Shaping a minibinder for a Streptomyces DUF5133 protein

The target is a DUF5133 domain-containing protein from Streptomyces, possibly a single domain of the full protein. Its binding site combines an N-terminal loop with a helical surface that is charged at one end and largely nonpolar at the other.

Target sequence: MLMANPATLRNLVKRYESLRSAHARLGTSESSRRLEDVSYTLCVTTGTRTVPDALAAAAARLGAVPSAGPLGTSAGPAEVQLTA

Starting binder, a helical design of 93 residues: SPAEELVERVKSVLKQLFEIIPQSYGDKYSEGLDKLAEKMDEAETPEEFLEVLKEIRDYFRELLKENPDFKHVVEFIEDQVKRLERLIEEEKS

Here is the predicted structure of the unmutated complex.
């Protein structure tokens, strides 16, 4: 997995959260694509296959207790894949 | 087309990774990544992008030999090469 420095990883998580909020509000194909792309980037960067696992890995690298509620995800979270 | 859509999605993810890597590993990769980013922007067809994507794959495979941190980046790119090859072939039919 990439050894992203803490500031870089924090900014990527913030970008994910921003795009998640934007998609929740807009619900468009474009907002979905942007969220999916950043989600994939987050997973590749953290060496994980789902957003909850990626957020947990990011929290661990940042030296924080996993605070992003990674356990609140659906049973059997879907693997992130690019839509085409 | 599905192939064109995949190209845009892969390009988006790769450009984000190309920004992240220098921030974490320093500028030693910046020249190589900048050249690959230019090639991605110059590709006009899915077939042209596939050839660029194979160059990117080979670049990161070399990095992986020296630094295991790039394992998941290589895996991502390898998967997208296979997907794009499949889509291009299906669209010829």
């Amino acid at each position: 997995m990439l050894m992203a420095n803490p500031a870089t990883l924090r900014n990527l998580v913030k970008r994910y959260e921003s795009l998640r909020s934007a998609h929740a509000r807009l619900g468009t194909s474009e907002s979905s694509r942007r969220l999916e792309d950043v989600s994939y980037t987050l997973c590749v960067t953290t060496g994980t296959r789902t957003v909850p696992d990626a957020l947990a890995a990011a929290a661990a690298r940042l030296g924080a207790v996993p605070s992003a509620g990674p356990l609140g995800t659906s049973a059997g979270p879907a693997e992130v894949q690019l839509t085409a | 087309s599905p192939a064109e859509e995949l190209v845009e999605r892969v390009k988006s993810v790769l450009k984000q990774l190309f920004e992240i890597i220098p921030q974490s590993y320093g500028d030693k990769y910046s020249e190589g990544l900048d050249k690959l980013a230019e090639k991605m922007d110059e590709a006009e067809t899915p077939e042209e992008f596939l050839e660029v994507l194979k160059e990117i794959r080979d670049y990161f495979r070399e990095l992986l030999k020296e630094n295991p941190d790039f394992k998941h980046v290589v895996e991502f790119i390898e998967d997208q090469v296979k997907r794009l090859e499949r889509l291009i072939e299906e669209e010829k039919s």

All structures and binding outcomes here come from computational prediction, with no laboratory measurement behind them.

The binder presents helices 1 and 4. On helix 1, its Glu5, Arg9 and Ser12 face the target's charged patch of Arg33, Glu36 and Asp37, while the far end meets the target's N-terminal loop. Helix 4 lies against target Leu2, Tyr40 and Val44. Each trial mutates the best binder so far, called the current lead, and is compared with it.

Q: What does L6K+Q16R+L17Y do to the starting design?

A: It gives a far poorer predicted binder. On binder helix 1, Leu6 originally rests on target Ala84, Gln16 on target Thr41, and Leu17 on target Thr41 and Val44. The variant cannot be placed reliably. Tyrosine may be too bulky for the leucine's space, but no single mutation can be blamed. The starting design stays.

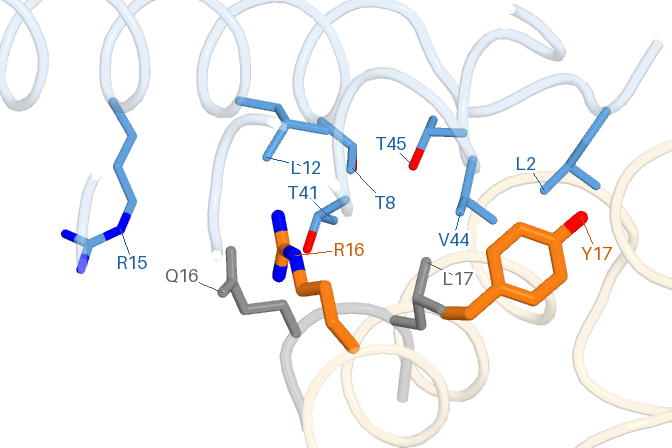
Q16R+L17Y near target Arg15, Thr41 and Val44, with old side chains gray, new ones orange and target residues blue. Here and below, any dashes link polar atoms that lie close in one sampled model; a bond that most other predictions lack is treated as absent in the text.

Q: How does R9S+I21Y+F70R fare?

A: Predicted affinity is much lower, and the set is dropped. In the current lead, binder Arg9 forms salt bridges with target Glu36 and Asp37, while binder Ile21 and Phe70 cover target Leu2. No dependable binding arrangement emerges afterward. Removing charge from the acidic patch and adding it beside a leucine could both contribute.

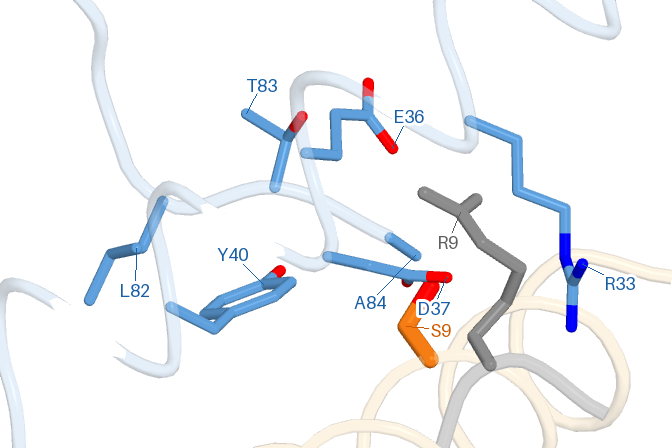
R9S beside target Arg33, Glu36 and Asp37.

Q: What happens with E5Y, early in helix 1?

A: The design is predicted to bind better and becomes the current lead. Binder Glu5 pairs with target Arg33 and touches target Ala84, whereas Tyr5 lies against that arginine. Binder Arg9 also gives up its salt bridge to target Glu36 and hydrogen bonds to the target backbone. An aromatic ring may suit arginine's flat, charged end well enough to outweigh these losses.

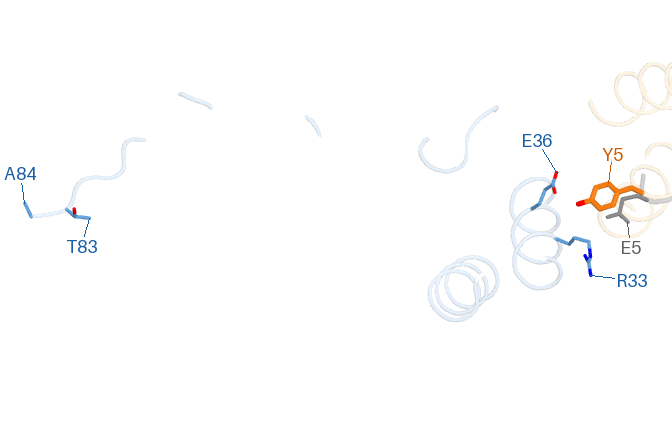
E5Y beside target Arg33 and Ala84.

Q: What is the effect of Q23E, late in helix 1?

A: Predicted affinity is about the same, so the current lead stays. Binder Gln23 and Glu23 both hydrogen-bond to target Thr8, rest against it, and bond to target Asn5 through their backbone. Their similar shapes apparently serve equally well, whatever the charge.

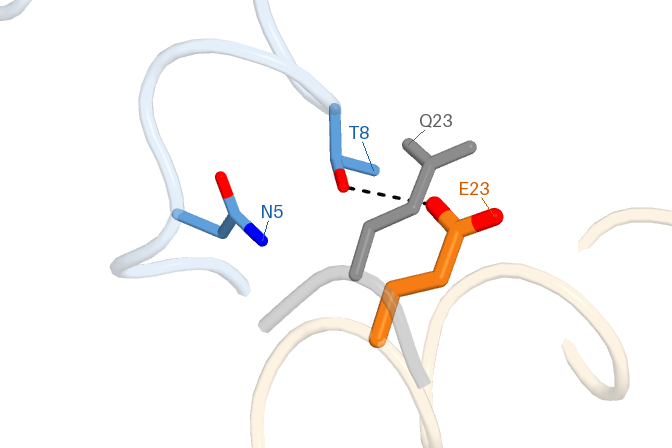
Q23E with target Asn5 and Thr8.

Q: How does F70M, in helix 4, compare?

A: It is a poorer predicted binder and is set aside. Binder Phe70 sits against target Leu2, which Met70 only grazes. Both side chains are hydrophobic, so the broad, rigid ring probably supplies a fit that flexible methionine cannot.

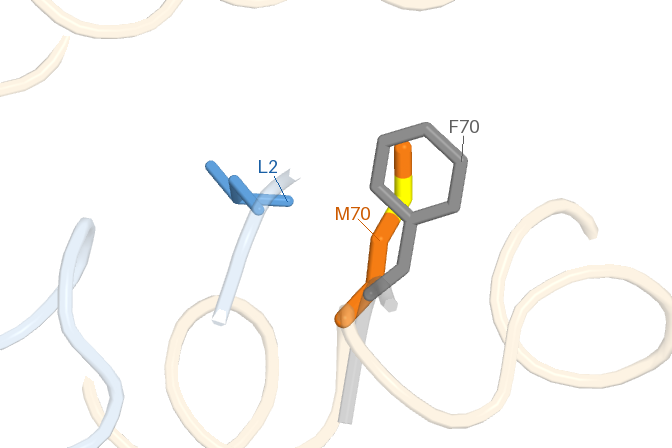
F70M next to target Leu2.

Q: What comes of L17S+Y25A+V73I?

A: This variant is predicted to bind far worse and is discarded. Binder Leu17 presses on target Val44, which Ser17 hardly reaches. Binder Tyr25 covers target Leu2 and Met3 and hydrogen-bonds to the latter's backbone, while Ala25 holds no lasting contact. Binder position 73 shifts from target Leu2 to Val44, and binder Ser12 and Gln16 lose hydrogen bonds. Shrinking two side chains plausibly hollows out the interface, though the effects are not separated.

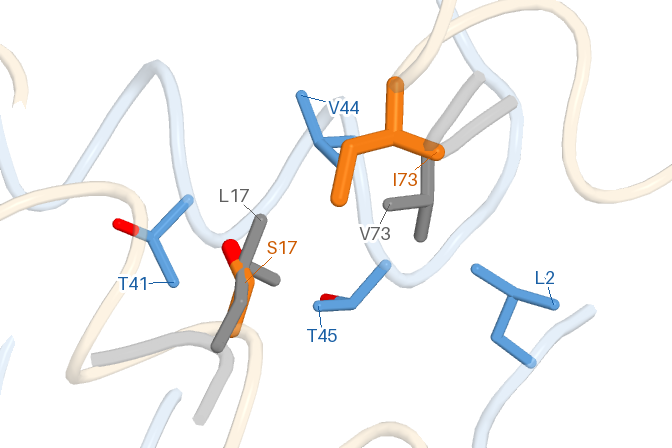
L17S+V73I near target Leu2, Thr41 and Val44.

Q: What does Y5D do?

A: Predicted affinity is lower, so Tyr5 stays. Binder Asp5 touches target Ala84 instead of Arg33, while binder Arg9 regains its links to target Glu36 and the Arg33 backbone. Tyrosine now outperforms both acidic residues, suggesting that covering target Arg33 matters more than offering it an opposite charge.

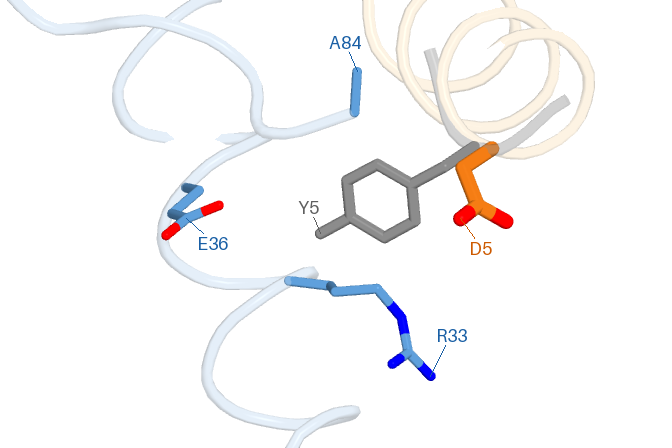
Y5D with target Arg33, Glu36 and Ala84.

Q: How does R9N+Q23Y+H72N turn out?

A: The result is a much poorer predicted binder, which is not kept. Binder Asn9 only brushes target Asp37, the salt-bridge partner of Arg9. Binder Tyr23 loses the hydrogen bonds that Gln23 makes with target Asn5 and Thr8, while binder Asn72 touches target Gly47 just as His72 does. The lost polar contacts on helix 1 are the likelier causes.

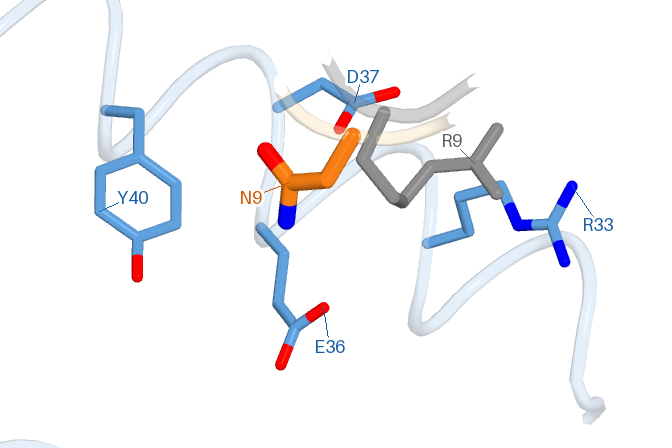
R9N near target Arg33, Asp37 and Tyr40.

Q: What follows from V13I+Q23E+G32K?

A: Predicted affinity is higher, and all three mutations enter the current lead. Binder Ile13, in helix 1, keeps valine's contact with target Asp37 and also reaches target Tyr40. Binder Glu23 preserves glutamine's contacts, and position 32, in helix 2, makes no stable contact either way. Isoleucine's extra carbon is an attractive explanation, since Q23E alone is neutral, but its effect is not isolated.

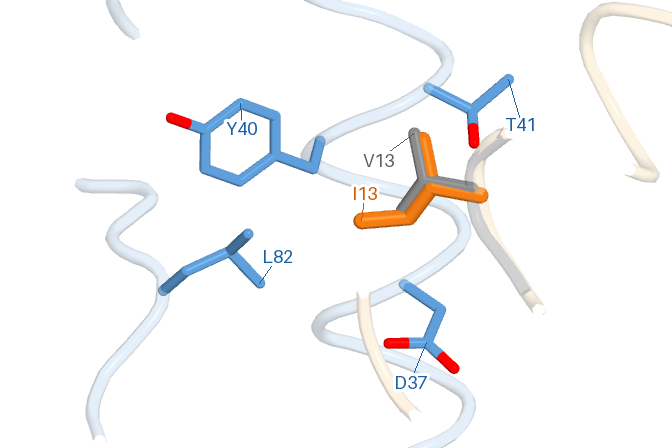
V13I beside target Asp37, Tyr40 and Thr41.

Q: Where does Y5E+E23Q+R83K leave the design?

A: It is predicted to bind much worse, and the current lead stands. Binder Glu5 trades tyrosine's packing against target Arg33 and Thr83 for a salt bridge to that arginine. Binder Gln23 keeps its hydrogen bonds but no longer nestles against target Thr8. In helix 4, Lys83 loses arginine's faint contact with target Leu82, and binder Ile20 also leaves target Leu12. Losing Tyr5 probably contributes, but may not explain the whole drop.

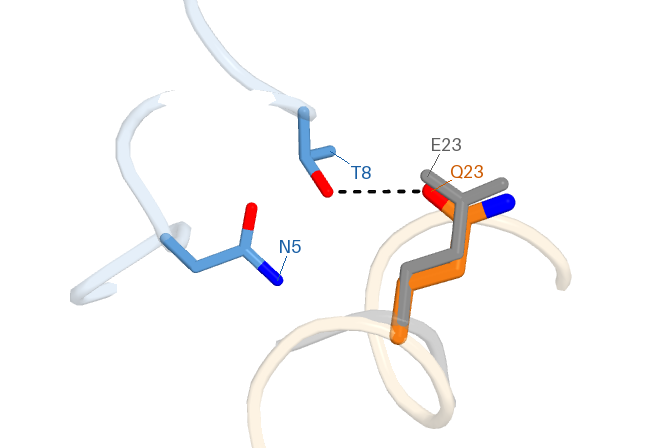
E23Q with target Asn5 and Thr8.

Q: What is the outcome of R9A+D69T+F76I?

A: Predicted affinity is far lower, so none is retained. In the current lead, binder Arg9 pairs with target Asp37, binder Asp69 skims target Met1 and Leu2, and binder Phe76 covers target Tyr40 and Val44. The variant has no trustworthy placement. Losing both a salt bridge and a large nonpolar surface could undermine the two contacting helices together.

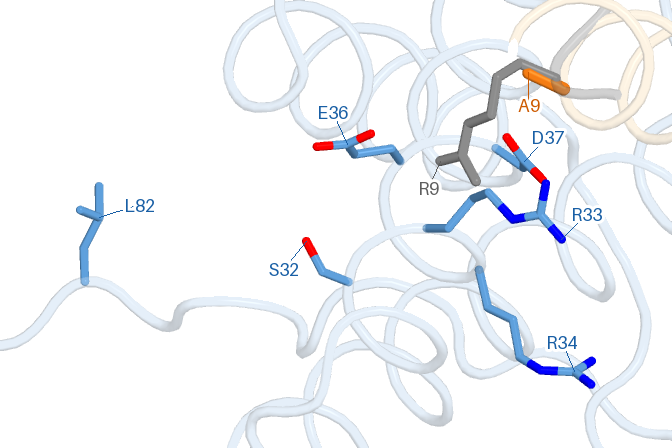
R9A near target Arg33, Asp37 and Leu82.

Q: What does R9E do on its own?

A: It makes a far poorer predicted binder and is rejected. Binder Arg9 pairs with target Asp37 and leans on target Arg33 and Leu82. Glu9 loses these contacts and puts a negative charge beside the aspartate, presumably turning attraction into repulsion.

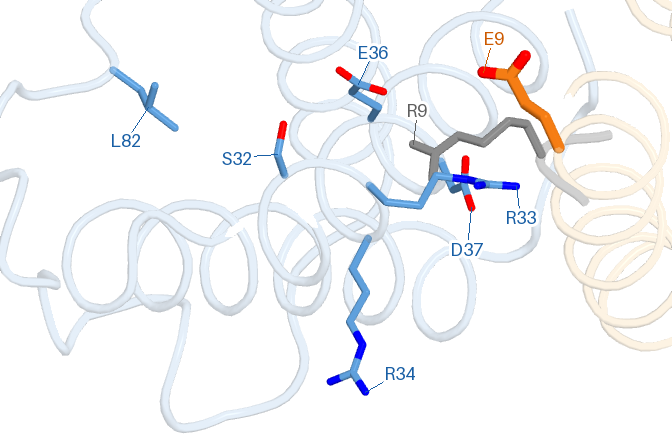
R9E near target Arg33, Glu36 and Asp37.

Q: And what about R9K?

A: This too is predicted to bind far worse, so Arg9 remains. Binder Lys9 forms salt bridges with target Glu36 and Asp37 and touches target Tyr40, but leaves target Arg33 and Leu82. Positive charge alone is evidently insufficient. Arginine's flat guanidinium group may offer packing and hydrogen-bond geometry that lysine cannot match.

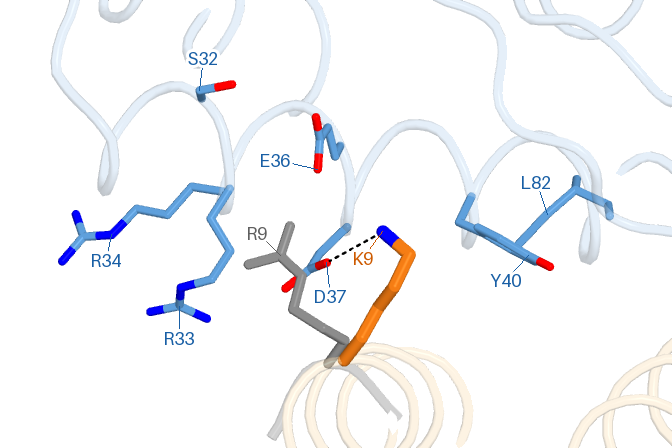
R9K with target Glu36, Asp37 and Tyr40.

Q: How does the design respond to I13E?

A: Its predicted affinity is much lower, and Ile13 is kept. Binder Ile13 fits against target Asp37 and Tyr40, whereas the Glu13 variant finds no convincing position. A carboxylate here would probably be costly to bury and be repelled by that aspartate.

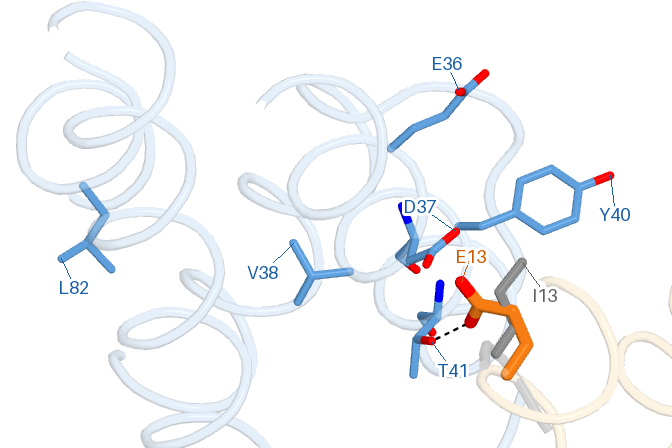
I13E among target Asp37, Tyr40 and Thr41.

Q: What does H72D bring to helix 4?

A: It yields a better predicted binder, which becomes the current lead. Binder Asp72 keeps histidine's contact with target Gly47 and adds a hydrogen bond to the backbone of target Met1, although binder Glu23 loses its packing with target Thr8. A carboxylate is a good hydrogen-bond acceptor and may help secure the start of the target chain.

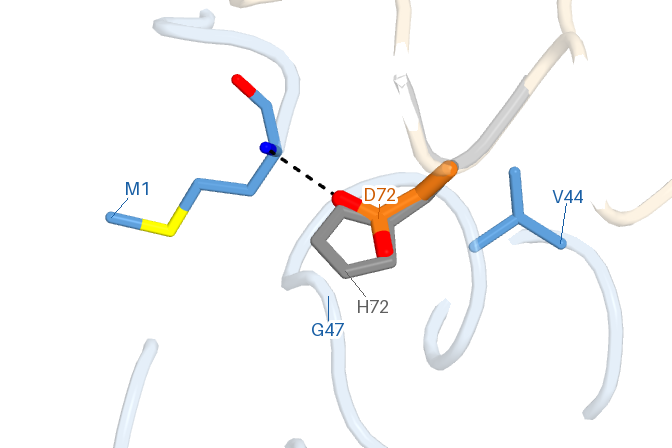
H72D with target Met1, Val44 and Gly47.

Q: What results from P2I, at the start of helix 1?

A: Predicted binding is essentially unchanged, and the mutation is not adopted. Neither Pro2 nor Ile2 of the binder keeps in contact with the target, so the new side chain seems to have nothing to work against.

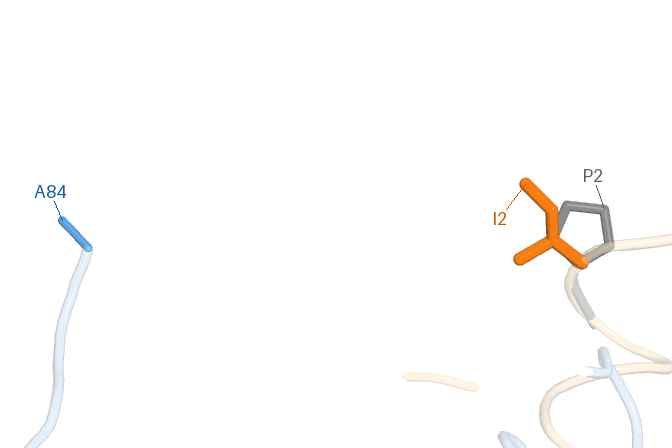
P2I with target Ala84.

Q: How does R9K+F70W+F76S perform?

A: The variant is predicted to bind far worse and is dropped. It alters the binder residues facing target Asp37, Leu2 and the Tyr40 and Val44 pair, respectively, and its bound position is uncertain. R9K is already very costly alone in an earlier lead, so this trial cannot show what tryptophan or serine contributes.

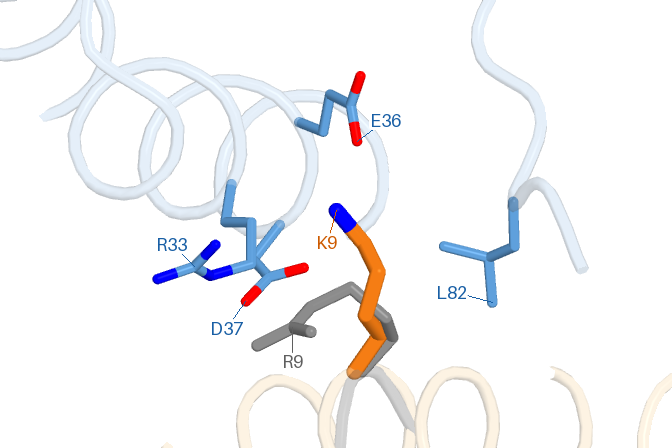
R9K, with the variant overlaid on the earlier design's pose, near target Arg33, Glu36 and Asp37.

Q: What happens with E66K, in helix 3?

A: Predicted affinity stays roughly level, and the current lead is unchanged. Neither Glu66 nor Lys66 of the binder engages the target steadily, which may be why the charge reversal is tolerated. Binder Arg83 gains packing and a hydrogen bond to the backbone of target Leu82, without evident benefit.

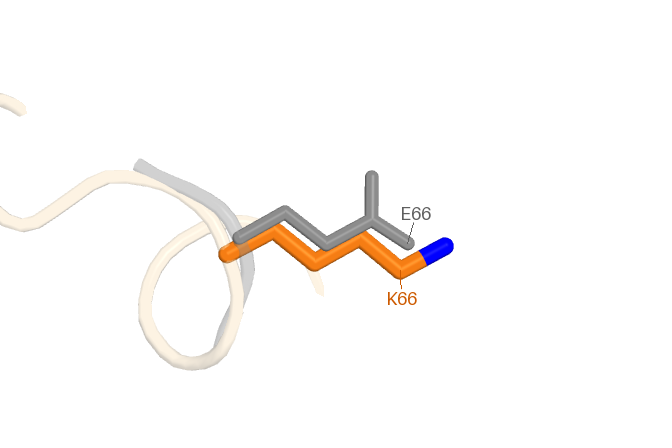
E66K, with no target residue near enough to draw.

Q: What is the effect of D69K, in helix 4?

A: It produces a much poorer predicted binder and is not kept. Binder Asp69 and Lys69 both make only glancing contact with target Met1 and Leu2, so direct contacts explain little. Elsewhere, binder Tyr25 loses its packing and hydrogen bond with target Met3, binder Leu17 leaves target Thr41, and binder Ile20 picks up target Met3 and Thr45. A positive charge may unsettle the fit around the target's N-terminus.

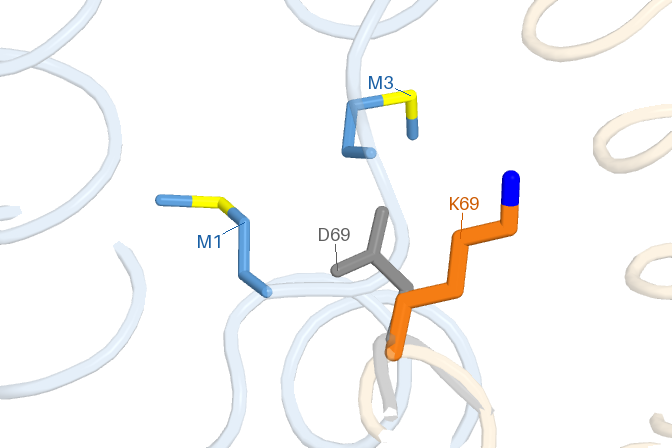
D69K near target Met1 and Met3.

The best design overall carries E5Y+V13I+Q23E+G32K+H72D. It is predicted to bind far better than the starting design, and its interface is modelled with confidence.

Final sequence: SPAEYLVERVKSILKQLFEIIPESYGDKYSEKLDKLAEKMDEAETPEEFLEVLKEIRDYFRELLKENPDFKDVVEFIEDQVKRLERLIEEEKS

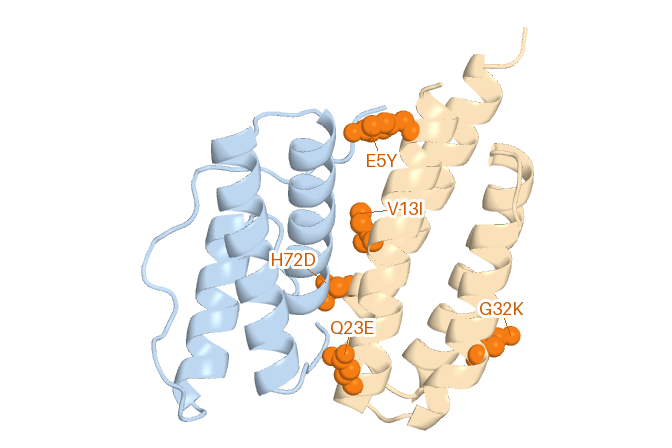
The final complex, with the target pale blue, the binder pale orange and side chains that differ from the start as orange spheres.

At the target's charged patch, the predictions favor arginine at binder position 9, paired with target Asp37, and tyrosine at position 5, lying against target Arg33. Beside them, they favor a nonpolar residue at binder position 13, where isoleucine reaches target Tyr40.

Across the rest of the site, the favored designs keep binder Leu17 and Phe76 over target Val44, and binder Ile21, Tyr25, Phe70 and Val73 around target Leu2. Of these, only Phe70 is tested alone. Hydrogen bonds complete the fit: binder Ser12 and Gln16 engage the target's helical surface, while binder Ser24, Tyr25 and Asp72 hold the backbone of its N-terminal loop. Either glutamine or glutamate serves at binder position 23.

The predictions argue against acidic residues at binder positions 5, 9 and 13, lysine at 9 or 69, and methionine at 70, and less directly against shrinking the large side chains at 17, 25 and 76. Above all they favor matching shape as well as charge, since even a conservative swap can sharply lower predicted affinity.